The target is the bacterial CRISPR type III-B/RAMP module-associated protein Cmr5.

Target sequence: MISQNQKRAAYALEKVKAYLYSLKSEKDKKEFKSFVAGLPAMILQNGFGLTMAFLLSKQKDSEKTKQKVAFDQIKEWVVECSEITKNYFKDTNARSNDKDFLLHINKLDQIQYRTIQQEALNLLEWIKRYAAAFVIDEGD

Starting minibinder sequence: MDEEEEEEEIEEYFEDEGVIEEVIKILLPSGRFSNLRGPEKAMEQILKIAKEALEDDDSDETEEIIKDLEEFLAFIRRILKALQ

Predicted starting complex, target first:
């Protein structure tokens, strides 16, 4: 049986690899690496809901920002993939509607909210690991 | 450039008025976000520590983390201003 942590690792590997490969400049890759390294601190200090709202707020009409990429990766994981959290969103529009996702987060009880926050943090540990593995600083 | 000019540039650089307003409408009905002064102070302290680290270790990674944190602080302050 594949553990949930093994599933997080496989998901993070595919998503980080695909995104970094799509970027044309090393500067953009390093920016993503730095961003995901700092993202867990934002969640721990300010909470999952406020942090996800911030990430969505950085969406632009003309381009998909690194914040929106991370938003999409975390949302897809907790809404569609994680056996721990996906049932919180059954019979909702969260899958196809980012604002409904934020609304449903606000309806979770305290235990569910802490559970989804921890699930996001567990995923982010793998995202950080793979970003660090794929993005090499020059002196490395 | 002085500090005030840099702060104004950072705030202008990262704002999207339409998306921020919709996010505020989502956040305000929730009892979960009734006090944003705590998050504001937490971000100010994290930024102070990160900027002190930049003085000791002038790395591109630290500089980018500071920019990302400043964007989050600007977002928090935008919400606080809208609530006044």
């Amino acid at each position: 049986m594949i553990s949930q942590n093994q599933k997080r690792a496989a998901y993070a590997l595919e998503k980080v690899k695909a995104y970094l490969y799509s970027l044309k400049s090393e500067k953009d890759k390093k920016e993503f690496k730095s961003f995901v390294a700092g993202l867990p601190a934002m969640i721990l200090q300010n909470g999952f809901g406020l942090t996800m709202a911030f990430l969505l707020s950085k969406q632009k009409d003309s381009e998909k920002t690194k914040q929106k990429v991370a938003f999409d990766q975390i949302k897809e994981w907790v809404v569609e993939c994680s056996e721990i959290t996906k049932n919180y969103f059954k019979d909702t529009n969260a899958r196809s509607n980012d604002k409904d996702f934020l609304l449903h987060i606000n309806k979770l009880d305290q235990i569910q909210y802490r559970t989804i926050q921890q699930e996001a943090l567990n995923l982010l540990e793998w995202i950080k690991r793979y970003a660090a593995a794929f993005v090499i600083d020059e002196g490395d | 450039m002085d500090e005030e000019e840099e702060e104004e540039e950072i705030e202008e650089y990262f704002e999207d008025e339409g998306v921020i307003e919709e996010v505020i409408k989502i956040l305000l009905p929730s009892g979960r976000f009734s006090n944003l002064r705590g998050p504001e102070k937490a971000m100010e302290q994290i930024l102070k520590i990160a900027k002190e680290a930049l003085e000791d270790d002038d790395s591109d990674e630290t500089e980018e983390i500071i920019k990302d944190l400043e964007e989050f602080l600007a977002f928090i302050r935008r919400i606080l201003k809208a609530l006044q």

All structures and effects described here are computed predictions, and none rests on a binding measurement.

In round 1, the binder variant carrying Asp16→Ser, Phe33→Leu and Phe75→Leu is predicted to lose much of its affinity, and the starting sequence remains the best design so far. Originally, Asp16 grazes target Gln59, Phe33 lies against target Gly49 and Leu50, and Phe75 covers target Ala53, Phe54 and Ser57. The variant cannot be placed reliably, so lost aromatic surface is only a possible cause.

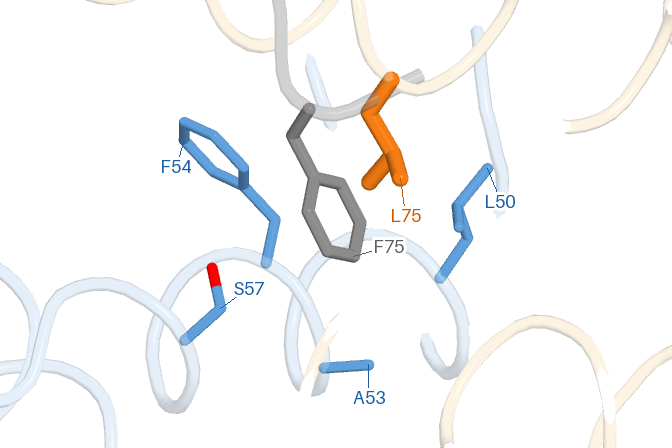
Phe75→Leu near target Leu50, Ala53, Phe54 and Ser57, with the old side chain gray, the new one orange and target residues blue. In every panel, a dashed line is a polar contact in that particular model; some don't hold up in repeat predictions, and the text doesn't count them.

In round 2, Met43→Phe with Ile79→Ala probably impairs recognition of the target, per the model, and is dropped. Met43 in binder helix 3 had rested against target Asn46, while Ile79 in helix 4 brushed target Leu50. The variant's position is too uncertain to implicate either mutation.

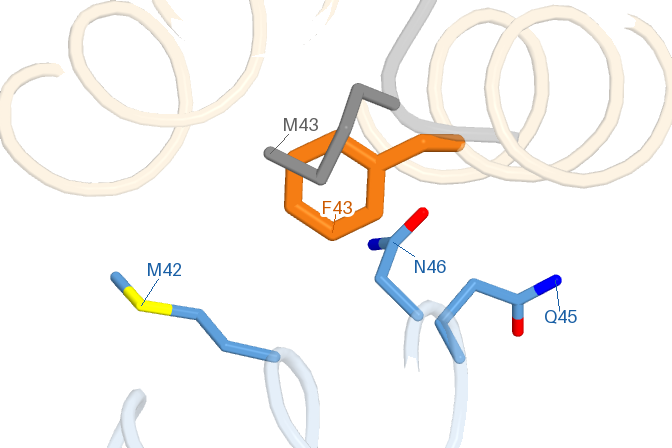
Met43→Phe near target Met42, Gln45 and Asn46.

In round 3, Ile20→Phe and Asp68→Arg bring a large loss of predicted affinity and are discarded. Binder Ile20 had only skimmed target Ser57, whereas Asp68 contacted target Phe35 and formed a salt bridge with Lys66. Arginine could repel that lysine, but there is no dependable pose, and the bulkier Phe20 may also contribute.

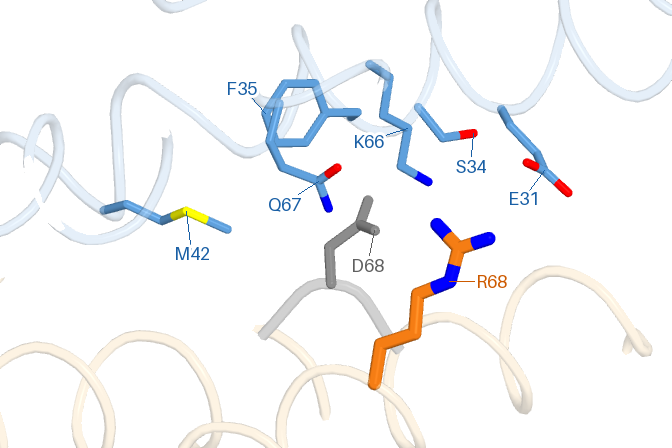
Asp68→Arg, overlaid on the earlier pose, near target Phe35 and Lys66.

In round 4, Asp16→Glu leaves the binder's modelled hold about as it was and is not adopted. This loop residue trades a marginal contact with target Gln59 for no lasting contact, suggesting that neither acid contributes much.

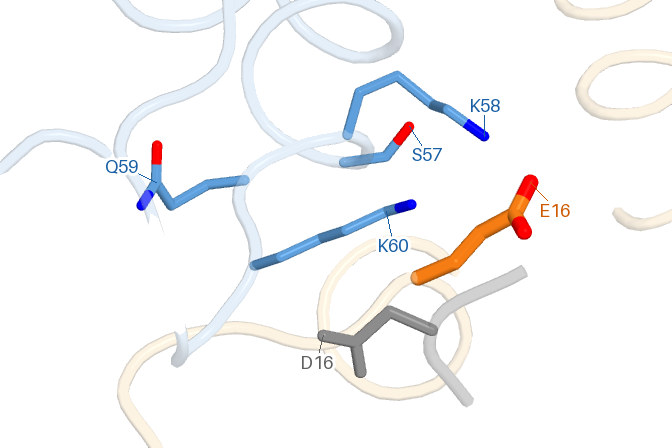
Asp16→Glu near target Gln59 and Lys60.

In round 5, the Ile65→Asp variant is expected to gain affinity and becomes the best design so far. In binder helix 4, a nonpolar contact with target Ser34 gives way to a hydrogen bond, which plausibly suits the serine hydroxyl better. Binder Leu69 loses target Met42, but Tyr13 gains a backbone hydrogen bond to target Lys58, and Phe14 and Glu15 reach target Phe54 and Lys60.

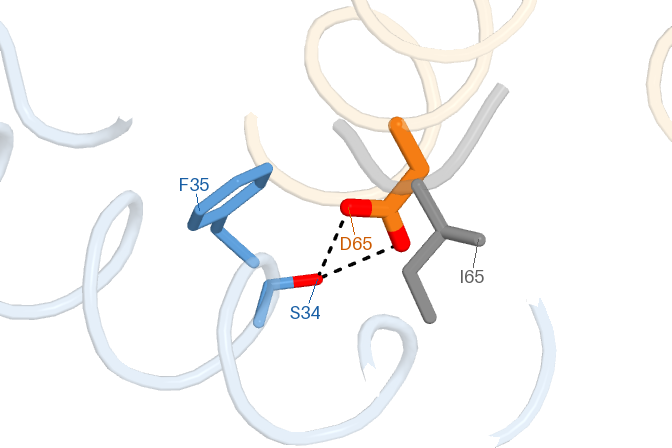
Ile65→Asp near target Ser34 and Phe35.

In round 6, the model suggests that Val19→Phe weakens recognition, and it is set aside. The ring, in binder helix 2, retains target Ser57 and adds Leu56. However, binder Tyr13 loses its bond to target Lys58, and Phe14 leaves target Phe54 and Lys58. The bulky ring may unseat this neighboring stretch.

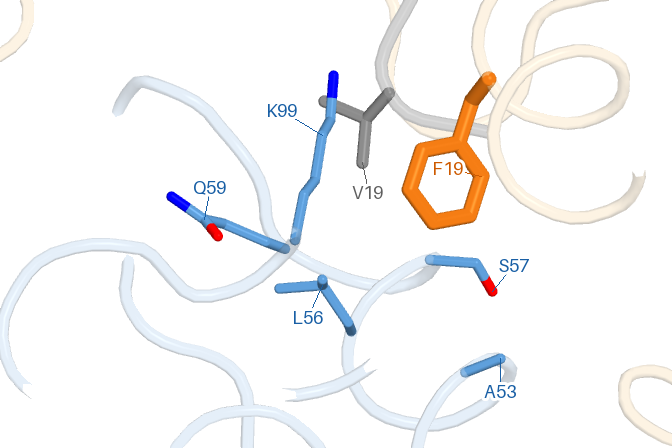
Val19→Phe near target Leu56 and Ser57.

In round 7, predicted affinity falls as a result of Ile26→Asn, which is not kept. Isoleucine in binder helix 2 had spanned target Lys99, Leu102 and Leu103. Asparagine retains only Leu103 and the backbone hydrogen bond to target Asn106, and the Tyr13 and Phe14 contacts again disappear. Despite gains elsewhere, an amide seems a poor match for this leucine patch.

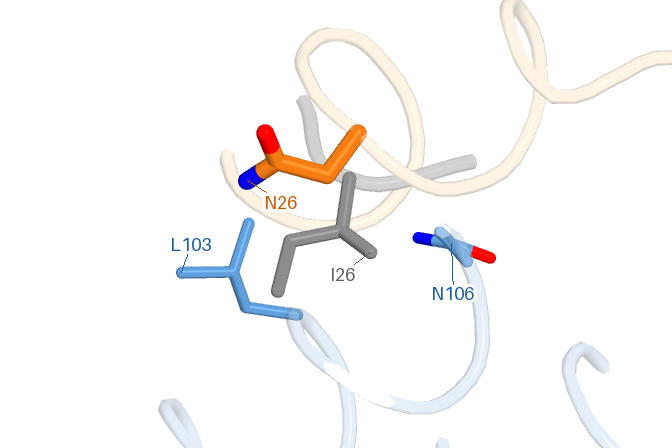
Ile26→Asn near target Leu103 and Asn106, with the old binder overlaid on the new pose.

In round 8, Val19→Phe with Ser59→Thr loosens the computed hold, and the Asp65 design stands. Binder Phe19 reaches target Leu56, Ser57 and Lys99, while loop position 59 stays off the target in either form. Tyr13 and Phe14 suffer the same losses as in round 6, pointing to the phenylalanine.

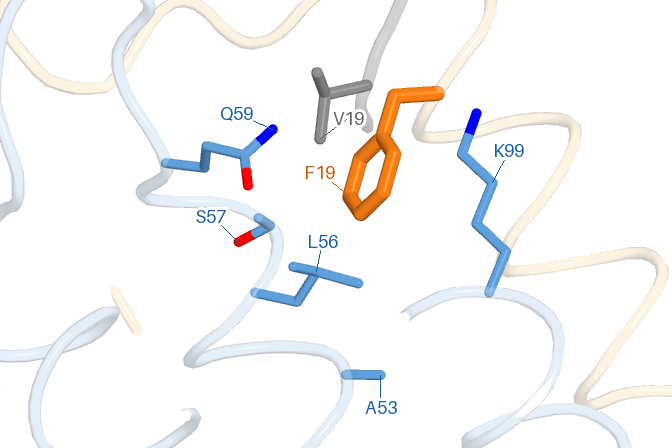
Val19→Phe near target Leu56, Ser57 and Lys99.

In round 9, the variant with Arg32→Lys, Asp60→Tyr and Glu64→Ser is predicted to gain affinity, and all three are carried forward. Binder Tyr60 lies along target Lys27 and Glu31 and hydrogen-bonds to the latter, where aspartate only grazed Lys27. Ser64 removes a negative charge beside target Glu31 and replaces a salt bridge to Lys66 with a hydrogen bond. Loop residue Lys32 keeps the bond to the target Asn106 backbone but gives up Leu108 and Tyr113. Reduced repulsion near Glu31 may help, though no mutation is isolated.

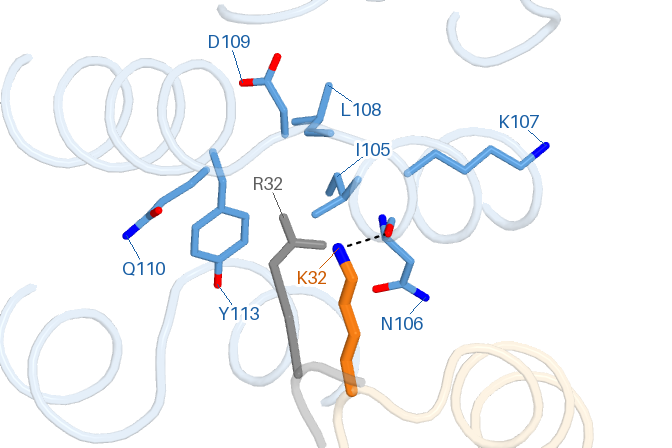
Arg32→Lys near target Asn106, Leu108 and Tyr113.

In round 10, Val19→Phe, Met43→Ala and Asp58→Lys probably impair recognition severely, per the model, and none is retained. Binder Phe19 moves from target Ser57 to Lys99, Ala43 cannot reach target Asn46, and position 58 remains out of contact. Binder Ile20 and Val23 also lose target Ser57 and Leu56. Shortening Met43 may compound the cost of Phe19.

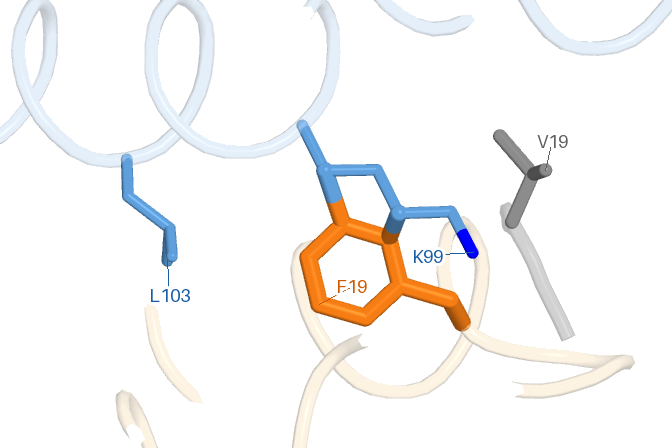
Val19→Phe near target Lys99 and Leu103, with the old binder overlaid on the new pose.

In round 11, Glu12→Lys and Ile26→Gly sharply reduce predicted affinity and are rejected. Binder position 12 has no stable contact before or after. Gly26 surrenders target Lys99, Leu102 and Leu103 and merely brushes Asn106. The binder shifts, breaking the salt bridge from its Glu22 to target Lys99.

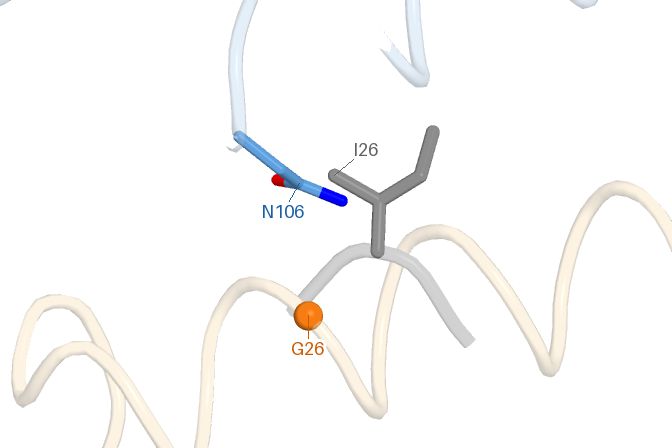
Ile26→Gly near target Asn106, with the old binder overlaid on the new pose.

In round 12, Glu15→Asp, Ser64→Asn and Asp65→Glu leave the modelled hold looser and are not taken up. Binder Asp15 loses a faint contact with target Lys60. The longer Asn64 and Glu65 forfeit the hydrogen bonds to target Lys66 and Ser34, and binder Tyr60 no longer lies against target Glu31. These bonds may depend on short side chains.

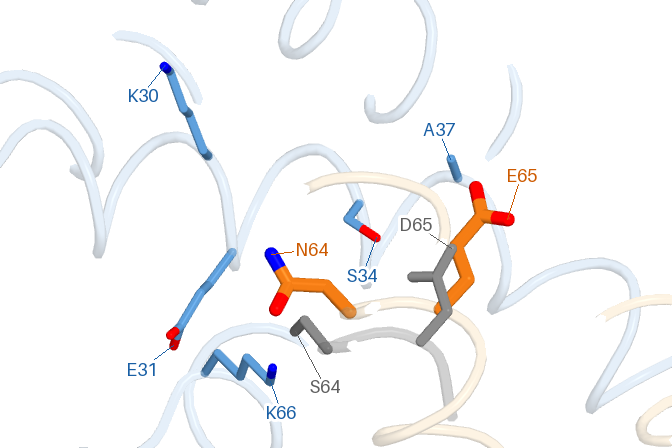
Ser64→Asn and Asp65→Glu near target Glu31, Ser34 and Lys66.

In round 13, the variant with Ile26→Gly alone is expected to lose a great deal of affinity, so the round 9 design stays. The contacts with target Lys99, Leu102 and Leu103 vanish and the binder shifts again, showing that glycine suffices to explain round 11. With the asparagine result, this suggests that position 26 is a hydrophobic anchor.

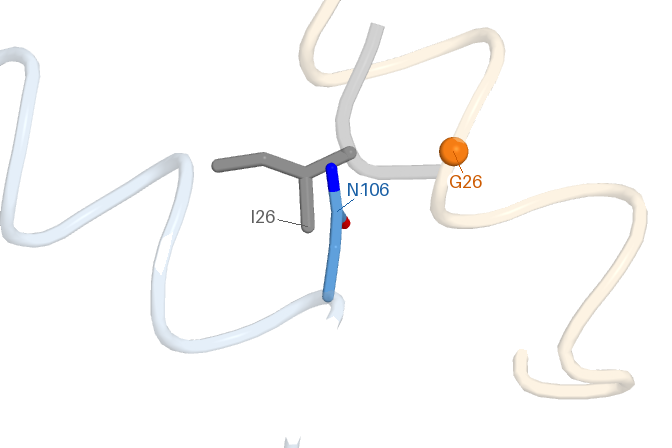
Ile26→Gly near target Asn106, with the old binder superimposed on the new pose.

In round 14, Val19→Leu with Ile46→Thr probably enhances recognition, according to the model, giving a new best design so far. Binder Leu19 extends from target Ser57 to Leu56 and Gln59, apparently adding reach without the disruption seen with phenylalanine. Thr46 in helix 3 converts a nonpolar contact with target Gln45 into a hydrogen bond, and Ile26 regains its backbone bond to target Asn106. Either mutation or both could be responsible.

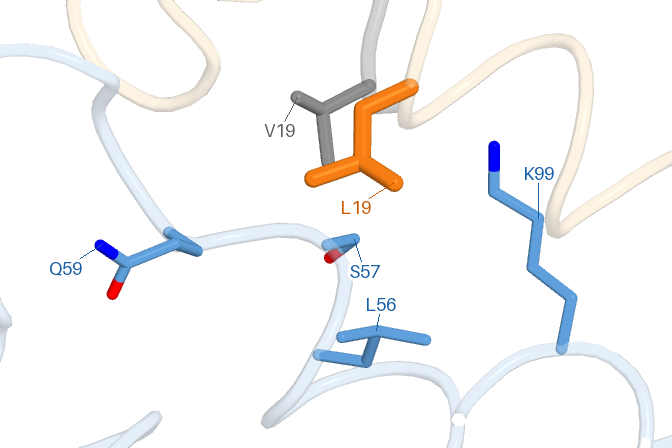
Val19→Leu near target Leu56, Ser57 and Gln59.

In round 15, predicted affinity is lost through Phe14→Leu and Leu19→Phe, and both are discarded. Binder Leu14 keeps none of the ring's contacts with target Phe54, Ser57 and Lys58. Phe19 retains target Ser57 but exchanges Leu56 and Gln59 for Lys99, and binder Tyr13 and Glu15 detach. Both mutations plausibly weaken this end of the interface.

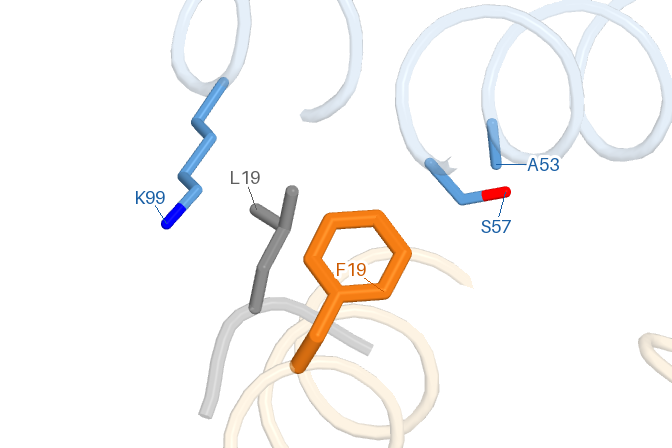
Leu19→Phe near target Ala53, Ser57 and Lys99, with the old binder overlaid on the new pose.

In round 16, Glu12→Lys with Ser30→Asn weakens the computed hold and is dropped. Binder position 12 again stays clear of the target. Asn30 adds a hydrogen bond to target Asn106, which serine simply rested against, but binder Lys32 loses its bond to that residue's backbone. This exchange does not clearly explain the decline.

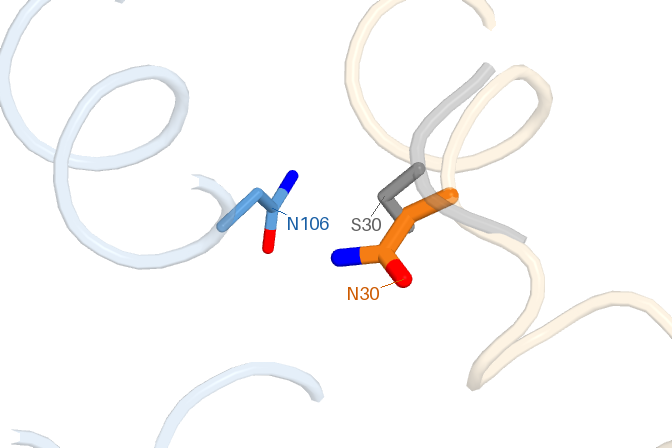
Ser30→Asn near target Asn106.

In round 17, the variant with Pro39→Glu and Glu71→Phe is predicted to lose affinity heavily and is not kept. Binder Glu39 turns a slight contact with target Asn46 into a hydrogen bond. Phe71 lies against target Phe54, Lys58 and Gln67 but cannot form glutamate's salt bridge to Lys58 or hydrogen bond to Gln67. Binder Phe14 also loses target Phe54 and Lys58. These losses probably outweigh the new bond, although removing the proline may matter too.

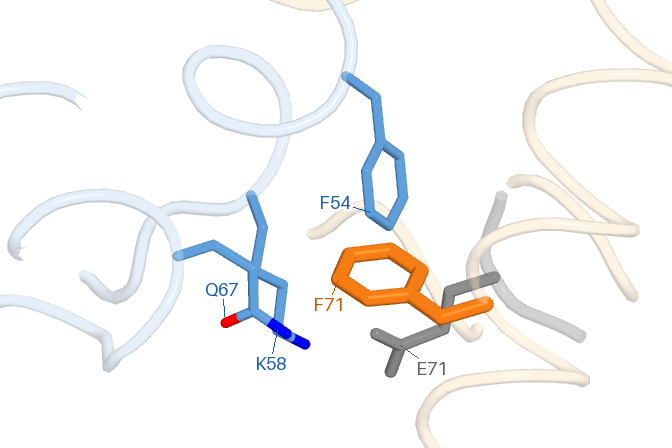
Glu71→Phe near target Phe54, Lys58 and Gln67.

The best design overall comes from round 14 and carries Val19→Leu, Arg32→Lys, Ile46→Thr, Asp60→Tyr, Glu64→Ser and Ile65→Asp. It is predicted to bind far better than the starting design, with a confidently modelled interface.

Final sequence: MDEEEEEEEIEEYFEDEGLIEEVIKILLPSGKFSNLRGPEKAMEQTLKIAKEALEDDDSYETESDIKDLEEFLAFIRRILKALQ

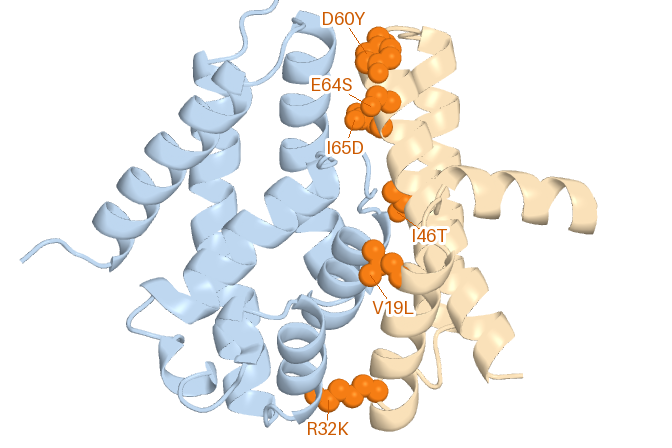
The final complex, with the target pale blue, the binder pale orange and side chains that differ from the start as orange spheres.

The predictions favor a hydrophobic core in which binder Phe14, Phe33, Phe72 and Phe75 cover the target surface around Leu50, Ala53 and Phe54, and Ile26 anchors on target Leu102 and Leu103. Beside target Leu56 and Ser57, binder position 19 appears to suit a medium aliphatic side chain such as leucine.

Around that core, they favor short polar binder residues: Asp65 for target Ser34, Thr46 for Gln45, and Ser64 for Glu31 and Lys66, with Tyr60 lying along target Lys27 and Glu31. Binder acids at 22, 68 and 71 pair with target Lys99, Lys66 and Lys58. The clearest things to avoid are glycine or asparagine at 26 and phenylalanine at 19. On the weaker evidence of combined mutations, the predictions also disfavor shrinking the core rings, replacing Met43 or the acids at 68 and 71, and lengthening residues 64 and 65.